# Fitting a minibinder to a dioxygenase ferredoxin

How does a helical protein grip a surface where small hydrophobic side chains lie among acidic loops and exposed backbone? Covering the greasy parts releases water, but any polar group buried along the way needs a new partner. This is the problem posed by the target, the ferredoxin subunit of 3-phenylpropionate/cinnamic acid dioxygenase from Burkholderiaceae.

Target sequence: MNAIHEIKLADAVQYVRGEDGWYAIGATGEVFGERDCRGIELDGLKVGLFRVNGEIHALDDICTHGQALLSEGEFDGYEIECPLHAGLVDVRTGRATEAPVTRDTRHHETRVDGDLLFVRLQP

Starting minibinder, 80 residues: SSEELKSLQEKFVKVFIAARKGDKKLAKELMKELAEDLSNYSEDNVKAFLKKLMEGFTKKIGEEILAYYEEAMAEKAAAQ

This is the structural model for those sequences.
Amino acid sequence: MNAIHEIKLADAVQYVRGEDGWYAIGATGEVFGERDCRGIELDGLKVGLFRVNGEIHALDDICTHGQALLSEGEFDGYEIECPLHAGLVDVRTGRATEAPVTRDTRHHETRVDGDLLFVRLQP
Amino acid sequence: SSEELKSLQEKFVKVFIAARKGDKKLAKELMKELAEDLSNYSEDNVKAFLKKLMEGFTKKIGEEILAYYEEAMAEKAAAQ
Repeated sequence: MNAIHEIKLADAVQYVRGEDGWYAIGATGEVFGERDCRGIELDGLKVGLFRVNGEIHALDDICTHGQALLSEGEFDGYEIECPLHAGLVDVRTGRATEAPVTRDTRHHETRVDGDLLFVRLQP
Repeated sequence: SSEELKSLQEKFVKVFIAARKGDKKLAKELMKELAEDLSNYSEDNVKAFLKKLMEGFTKKIGEEILAYYEEAMAEKAAAQ
């Protein structure tokens, strides 16, 4: 029973916060692939990543109206539609733009260095 | 431990950043440190770990990093 003898390191992989506060996510093309939305988890926090017009934005992924993940919704222009109740959120700011979503979603900082994406969580 | 696992992954990120900047010497030195920390794990376990960490990164850099790991392990074996 190899699991009892040795921890499988690959199963323990997670994104880690660097000393400067930034999480290294990965190359932008590999992070998104063919999609423009992706959900990740940073130290237990579900974060949605959104790619539009050469920009990458990060929000809390849990919809403020319900328990759906924004990154699984319909993405059009700068707005992501919550898959449960169809409320809209502007990915550039986290601002609620259409009911039933009425509370803004927390927006996190992103940085691209070459093709490498970094995220820094807002308090 | 959780802190050990975070340290291993943080060191990997440093190797990746150095390799991406083309600082081959620094990347190799950092990989030697990481390989020493990983010495208590089997090579198959370590390679699976490194490959998992490189998901979402470009294949070219990933292959380069794996080559640095193998070089570090070969040097360690030759020194014994």

All structures and binding effects described here are computed predictions, with no laboratory measurement behind them. Each variant makes one or more swaps in the parent sequence, meaning the best binder design up to that point.

## 1. N45A

Tighter or looser binding after N45A?

Prediction: Far looser, as modelled. Asn45, in binder helix 3, hydrogen-bonds to target Glu6 and to the backbone of Ile7 and Leu9. Alanine's methyl group can make none of these bonds, which probably explains why the variant finds no reliable placement.

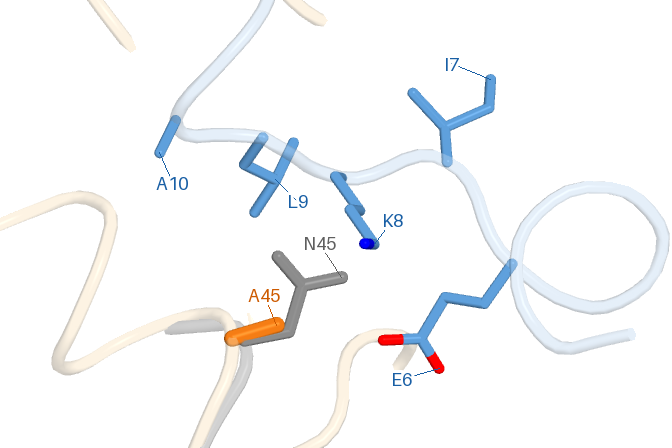
N45A overlaid on the parent's pose near target Glu6, Ile7 and Leu9, with the old side chain gray, the new one orange and target residues blue. Each close-up shows one of several predicted models, with close polar atoms joined by dashes; only those that persist from model to model count as bonds in the text.

## 2. T58I

Is the T58I variant a stronger binder?

Prediction: No, it is expected to be weaker. The binder's loop residue Thr58 only grazes target Ala27, Glu30 and Asp115, yet with isoleucine the docking becomes uncertain. A greasy group may suit this acidic edge poorly, though such faint contacts explain little.

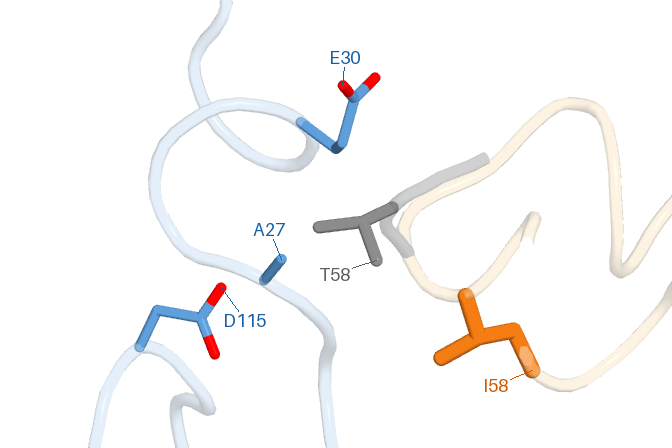
T58I overlaid on the parent's pose, with target Ala27, Glu30 and Asp115.

## 3. Q9N

Does Q9N weaken or strengthen the association with the target?

Prediction: It greatly weakens the modelled association. Gln9, in binder helix 1, lies against target Val16 and hydrogen-bonds to the backbone of Gln14. Asparagine yields no dependable pose, perhaps because its amide, on a chain one carbon shorter, cannot reach that backbone.

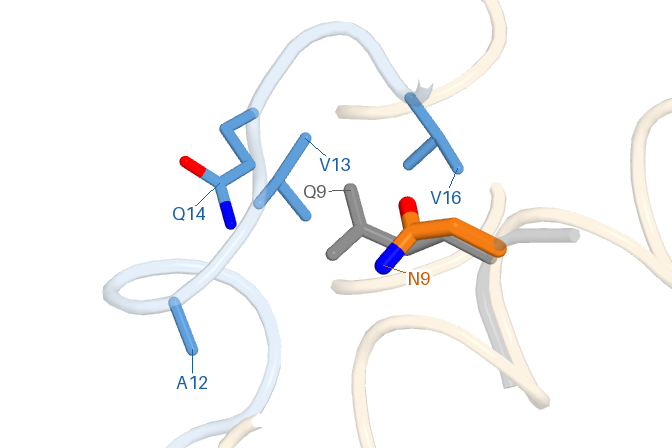
Q9N beside target Ala12, Val13, Gln14 and Val16.

## 4. L53W

Does L53W bind less well than the parent sequence?

Prediction: Yes, much less well in the model. Leu53, in binder helix 3, rests on target Val13. Tryptophan is also hydrophobic but leaves the binding mode unresolved, suggesting that its rigid rings are too large for the space.

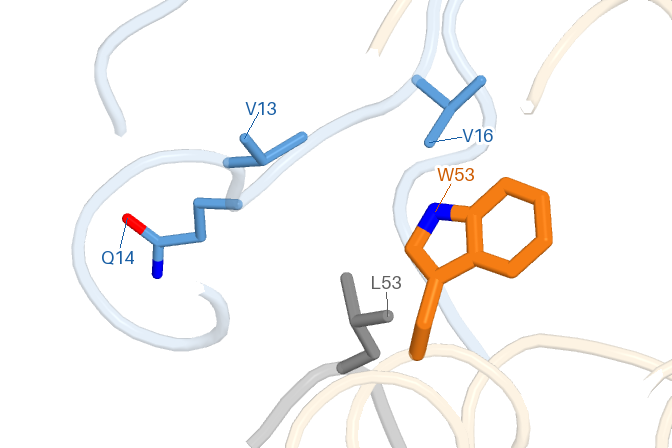
L53W beside target Val13, Gln14 and Val16.

## 5. L5I

What happens to binding in the L5I variant?

Prediction: It likely stays put. Leu5, in binder helix 1, touches target Ala12. Isoleucine keeps that contact and adds target Leu9, while binder Gln9 picks up target Val13. The extra packing brings no clear computed benefit, and the swap is dropped.

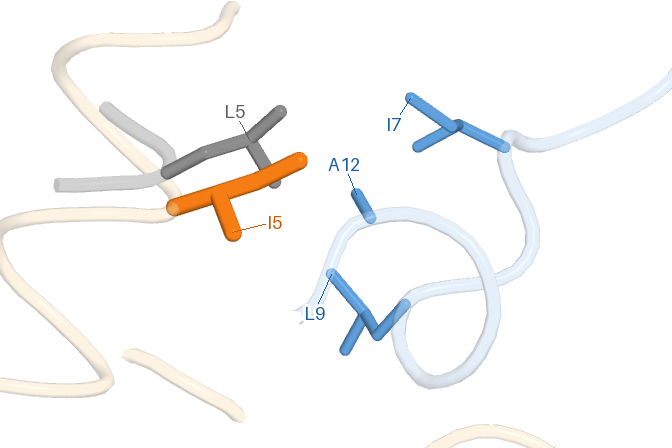
L5I beside target Ile7, Leu9 and Ala12.

## 6. K6R

Tighter or looser binding after K6R?

Prediction: Neither, really. Lys6, in binder helix 1, leans on target Val16, whereas arginine only brushes Val16, Arg17 and Asp43. The positive charge is preserved and the lost packing seems dispensable. The starting design remains the parent sequence.

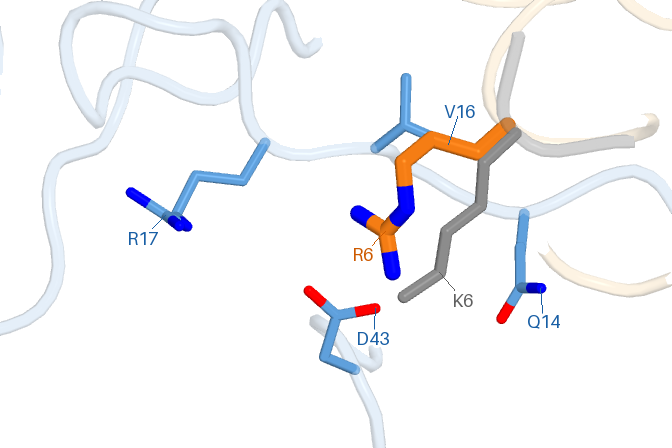
K6R with target Gln14, Val16, Arg17 and Asp43.

## 7. R20Q

Is the R20Q variant a stronger binder?

Prediction: Yes, it is computed to be stronger. Arg20, in binder helix 1, forms a salt bridge with target Asp115; glutamine instead hydrogen-bonds to the backbone of Asp113. Elsewhere, binder Ser42 loses a hydrogen bond to target Glu6. Exposed salt bridges compete with water, and a shorter, neutral amide may fit this loop more comfortably. R20Q joins the parent sequence.

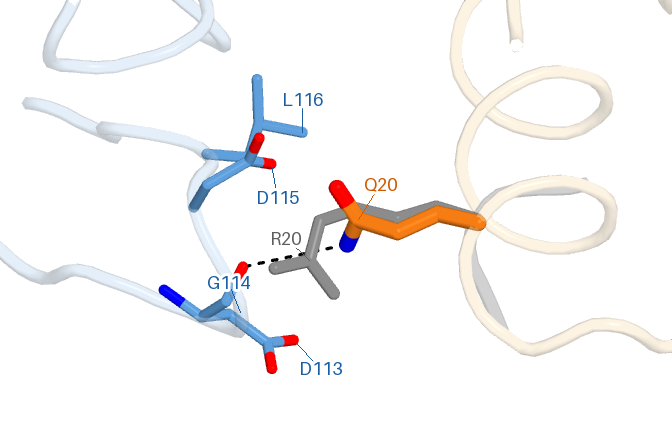
R20Q beside target Asp113, Gly114, Asp115 and Leu116.

## 8. D23E+Y41F+N45D

Does D23E+Y41F+N45D weaken or strengthen the association?

Prediction: It sharply weakens the computed association, and no convincing complex emerges. Binder Asp23 has no lasting target contact, while loop residue Tyr41 covers target Leu9 and Asn45 bonds to the backbone of Ile7 and Leu9. Phenylalanine removes a hydroxyl; aspartate removes a hydrogen-bond donor and brings negative charge near target Glu6. N45D is a plausible culprit, but the swaps cannot be separated.

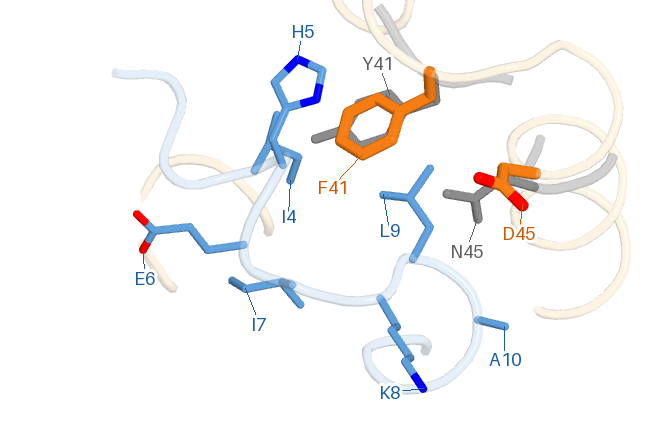
N45D and Y41F near target Glu6, Ile7 and Leu9.

## 9. L5V+S42N+T58D

Does L5V+S42N+T58D bind less well than the parent sequence?

Prediction: No, it is expected to bind better. Binder Val5 preserves the contact with target Ala12. In the binder's loops, Asn42 makes a backbone hydrogen bond to target Glu6, where the parent's serine has no steady contact, and Asp58 sits near the like-charged target Asp115. Binder Lys6 and Leu8 also gain packing against target Gln14 and Leu9, respectively. These gains may outweigh the repulsion, though no single swap can be credited. All three are carried forward.

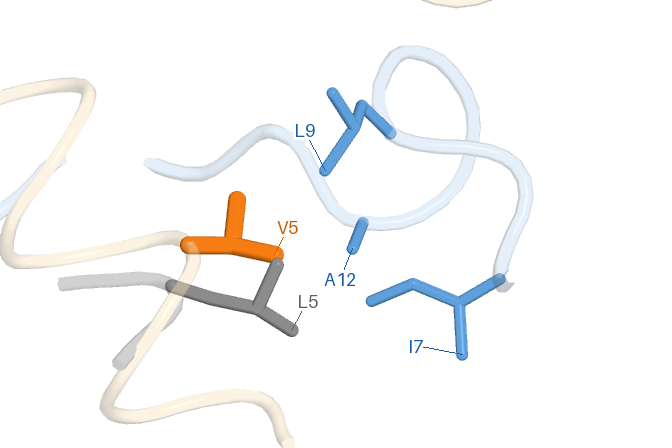
L5V beside target Ile7, Leu9 and Ala12.

## 10. G56D

What happens to binding in the G56D variant?

Prediction: It likely falls steeply. Gly56, in binder helix 3, comes close enough to target Ala27 for their backbones to hydrogen-bond. With aspartate the binder has no settled position. The added side chain may obstruct that approach, and its charge may repel target Glu30.

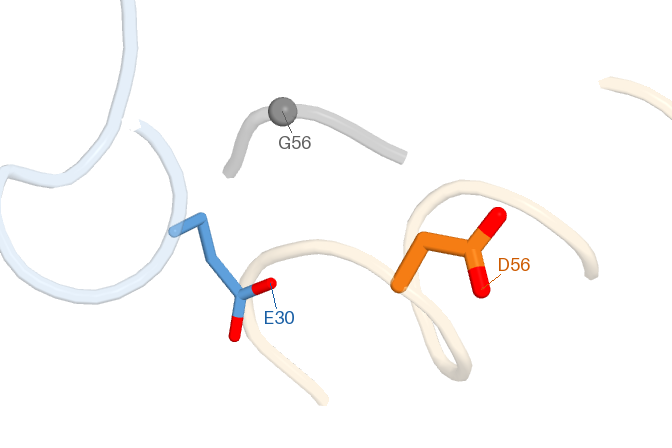
G56D overlaid on the parent's pose, with target Glu30.

## 11. N40Q

Tighter or looser binding after N40Q?

Prediction: About the same in the model. Asn40, in binder helix 2, only skims target Glu6, as does glutamine. Lengthening an amide at the rim appears to matter little, and the parent sequence stands.

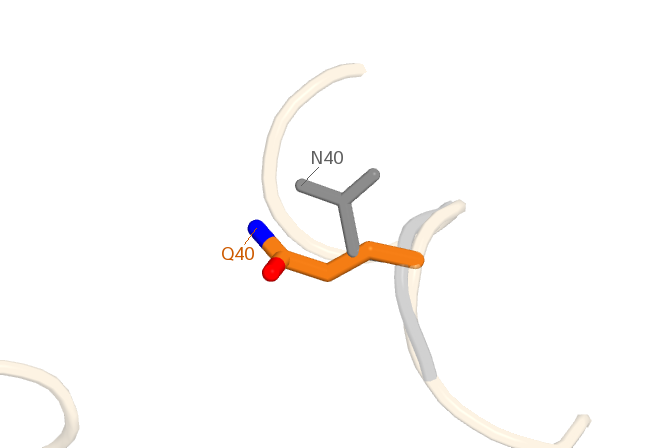
N40Q, with no target residue near enough to draw.

## 12. V5I+L8Q+Y41M

Is V5I+L8Q+Y41M a stronger binder?

Prediction: No, it is modelled as far weaker, with no trustworthy pose. Binder Val5 meets target Ala12, Leu8 meets target Leu9, and Tyr41 covers both Glu6 and Leu9. Since isoleucine at position 5 is tolerated in variant 5, suspicion falls on the polar Gln8 or the missing aromatic ring, either of which could spoil the packing around target Leu9.

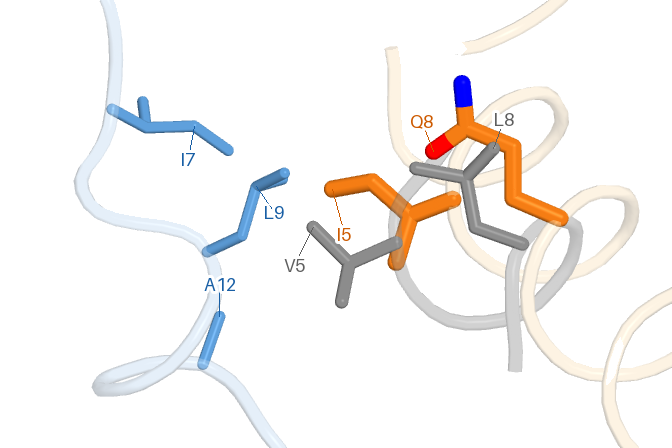
V5I and L8Q overlaid on the parent's pose, with target Ile7, Leu9 and Ala12.

## 13. F16Y

Does F16Y weaken or strengthen the association?

Prediction: It strengthens the modelled association. Phe16, in binder helix 1, sits against target Leu116. Tyrosine retains this contact and also touches and hydrogen-bonds to Asp115, so it seems well matched to a boundary between greasy and acidic surface.

Nearby, binder Ile17 gains contact with target Leu116, and Gln20 with target Gly114. Binder Lys6 leaves target Gln14, and binder Glu10 no longer lies close to the like-charged target Glu19. F16Y enters the parent sequence.

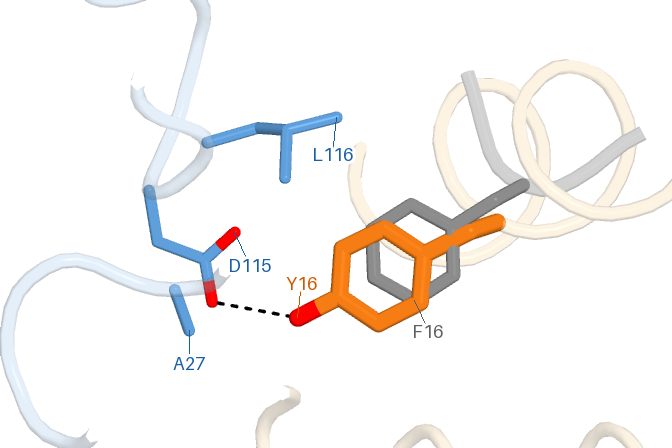
F16Y beside target Ala27, Asp115 and Leu116.

## 14. V5A+Q20K+F57E

Does V5A+Q20K+F57E bind less well than the parent sequence?

Prediction: Yes, far less well, and the computed docking is unreliable. Alanine shrinks the group facing target Ala12. Lysine replaces a glutamine that now hydrogen-bonds to both the side chain and backbone of target Asp115. Glutamate puts a charge where the binder's loop residue Phe57 covers target Gly26 and Leu116. Burying that charge looks costly, but any of the swaps could contribute.

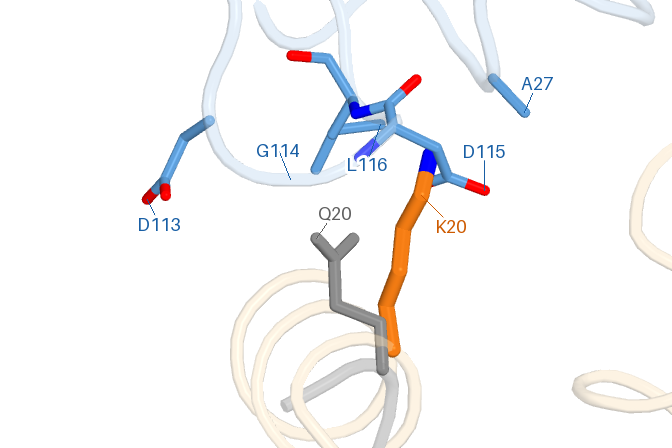
Q20K overlaid on the parent's pose, with target Asp113, Gly114 and Asp115.

## 15. Y41K+N45A+F57W

What happens to binding in Y41K+N45A+F57W?

Prediction: It likely drops a long way. Binder Lys41 scarcely reaches target Leu9, and Ala45 touches target Glu6 without asparagine's hydrogen bonds. Trp57 still covers target Gly26 and Leu116, but binder Leu8, Tyr16 and Gln20 all lose packing. N45A is damaging alone in variant 1 and could suffice here, leaving the other swaps' effects unknown.

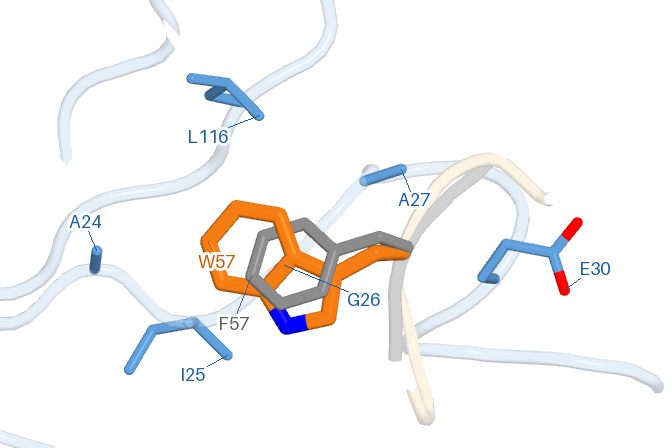
F57W near target Ala24, Gly26, Ala27 and Leu116.

## 16. N45F

Tighter or looser binding after N45F?

Prediction: Much looser, as computed, with no well-defined placement. Phenylalanine offers ample hydrophobic surface but cannot reproduce the bonds from binder Asn45 to target Glu6 and the backbone of Ile7 and Leu9. Since small and large nonpolar replacements both fare badly, the amide itself probably matters.

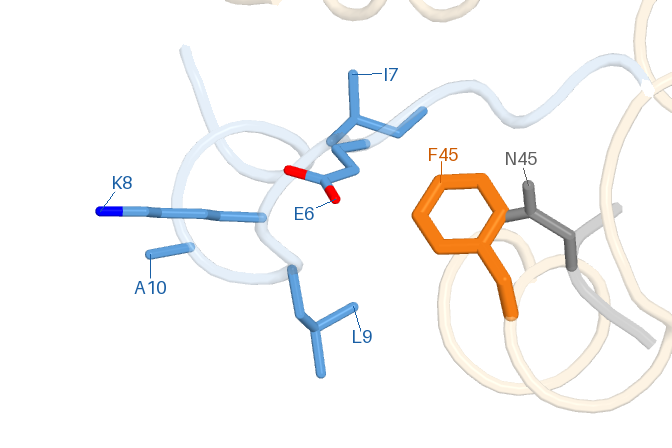
N45F near target Glu6, Ile7 and Leu9.

## 17. Y41W

Is the Y41W variant a stronger binder?

Prediction: No, it is expected to be much weaker. Binder Tyr41 lies across target Glu6 and Leu9, and tryptophan leaves the complex in doubt. Being aromatic is apparently not enough; tyrosine's size, shape or hydroxyl may be needed in this loop.

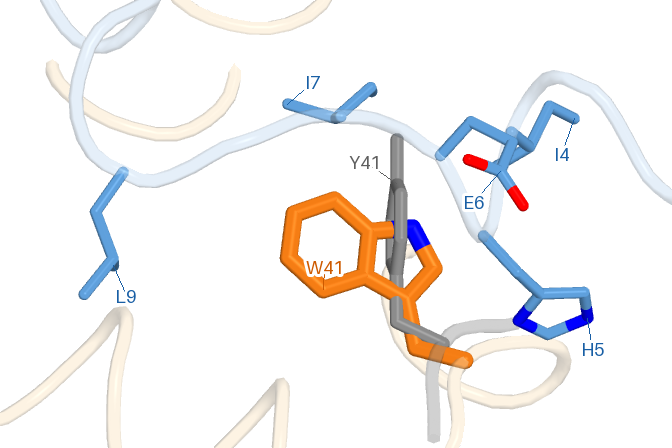
Y41W near target Glu6, Ile7 and Leu9.

## 18. V5Y+Q9M+N40R

Does V5Y+Q9M+N40R weaken or strengthen the association?

Prediction: It greatly weakens the modelled association. Binder Tyr5 leaves target Ala12 for Gln14 and Val16, bonding to the Gln14 backbone. Binder Met9 keeps target Val16 but loses Val13 and its own bond to that backbone, while Arg40 finds no steady partner. Binder Leu8 and Tyr16 lose packing, and Asn45 loses its bond to target Ile7. The new contacts seem not to repay these scattered losses, so the parent sequence stands.

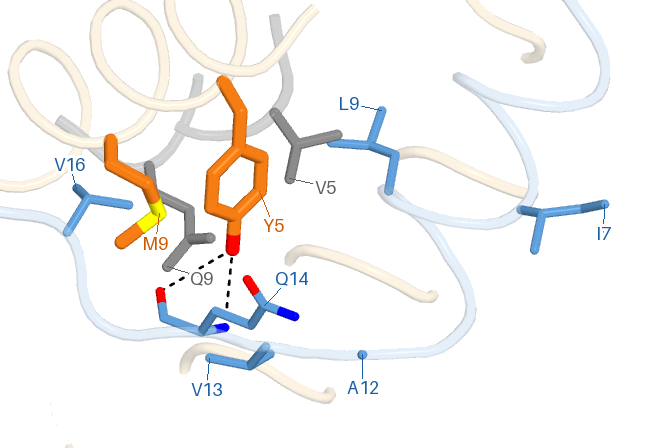
V5Y and Q9M near target Ala12, Val13, Gln14 and Val16.

## What this target wants

The best design carries L5V+F16Y+R20Q+S42N+T58D. It has a confidently modelled interface and is predicted to bind far better than the start.

Final sequence: SSEEVKSLQEKFVKVYIAAQKGDKKLAKELMKELAEDLSNYNEDNVKAFLKKLMEGFDKKIGEEILAYYEEAMAEKAAAQ

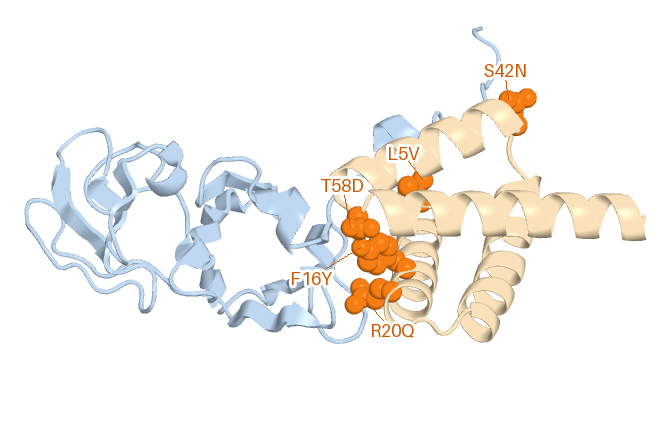
The final complex, with the target pale blue, the binder pale orange and side chains that differ from the start as orange spheres.

The predictions favor binder amides that reach the target's backbone: Gln9 to Gln14, Asn45 to Ile7 and Leu9, and Gln20 to the loop around Asp115. They also favor glycine at binder position 56, where the two backbones meet.

Around these bonds, they favor closely fitted packing. Binder Leu8, Tyr41 and Phe49 surround target Leu9, binder Leu53 rests on target Val13, and binder Tyr16, Ile17 and Phe57 gather at target Leu116, with Tyr16 also bonding to target Asp115. Of these binder positions, only 16, 41 and 53 are tested singly. Positions 5, 6 and 40 tolerate conservative swaps.

The predictions argue against shortening Gln9, removing the Asn45 amide, or placing tryptophan at 41 or 53, aspartate at 56 or isoleucine at 58. At this site, a side chain's reach and fit appear to count for more than added bulk or an opposite charge.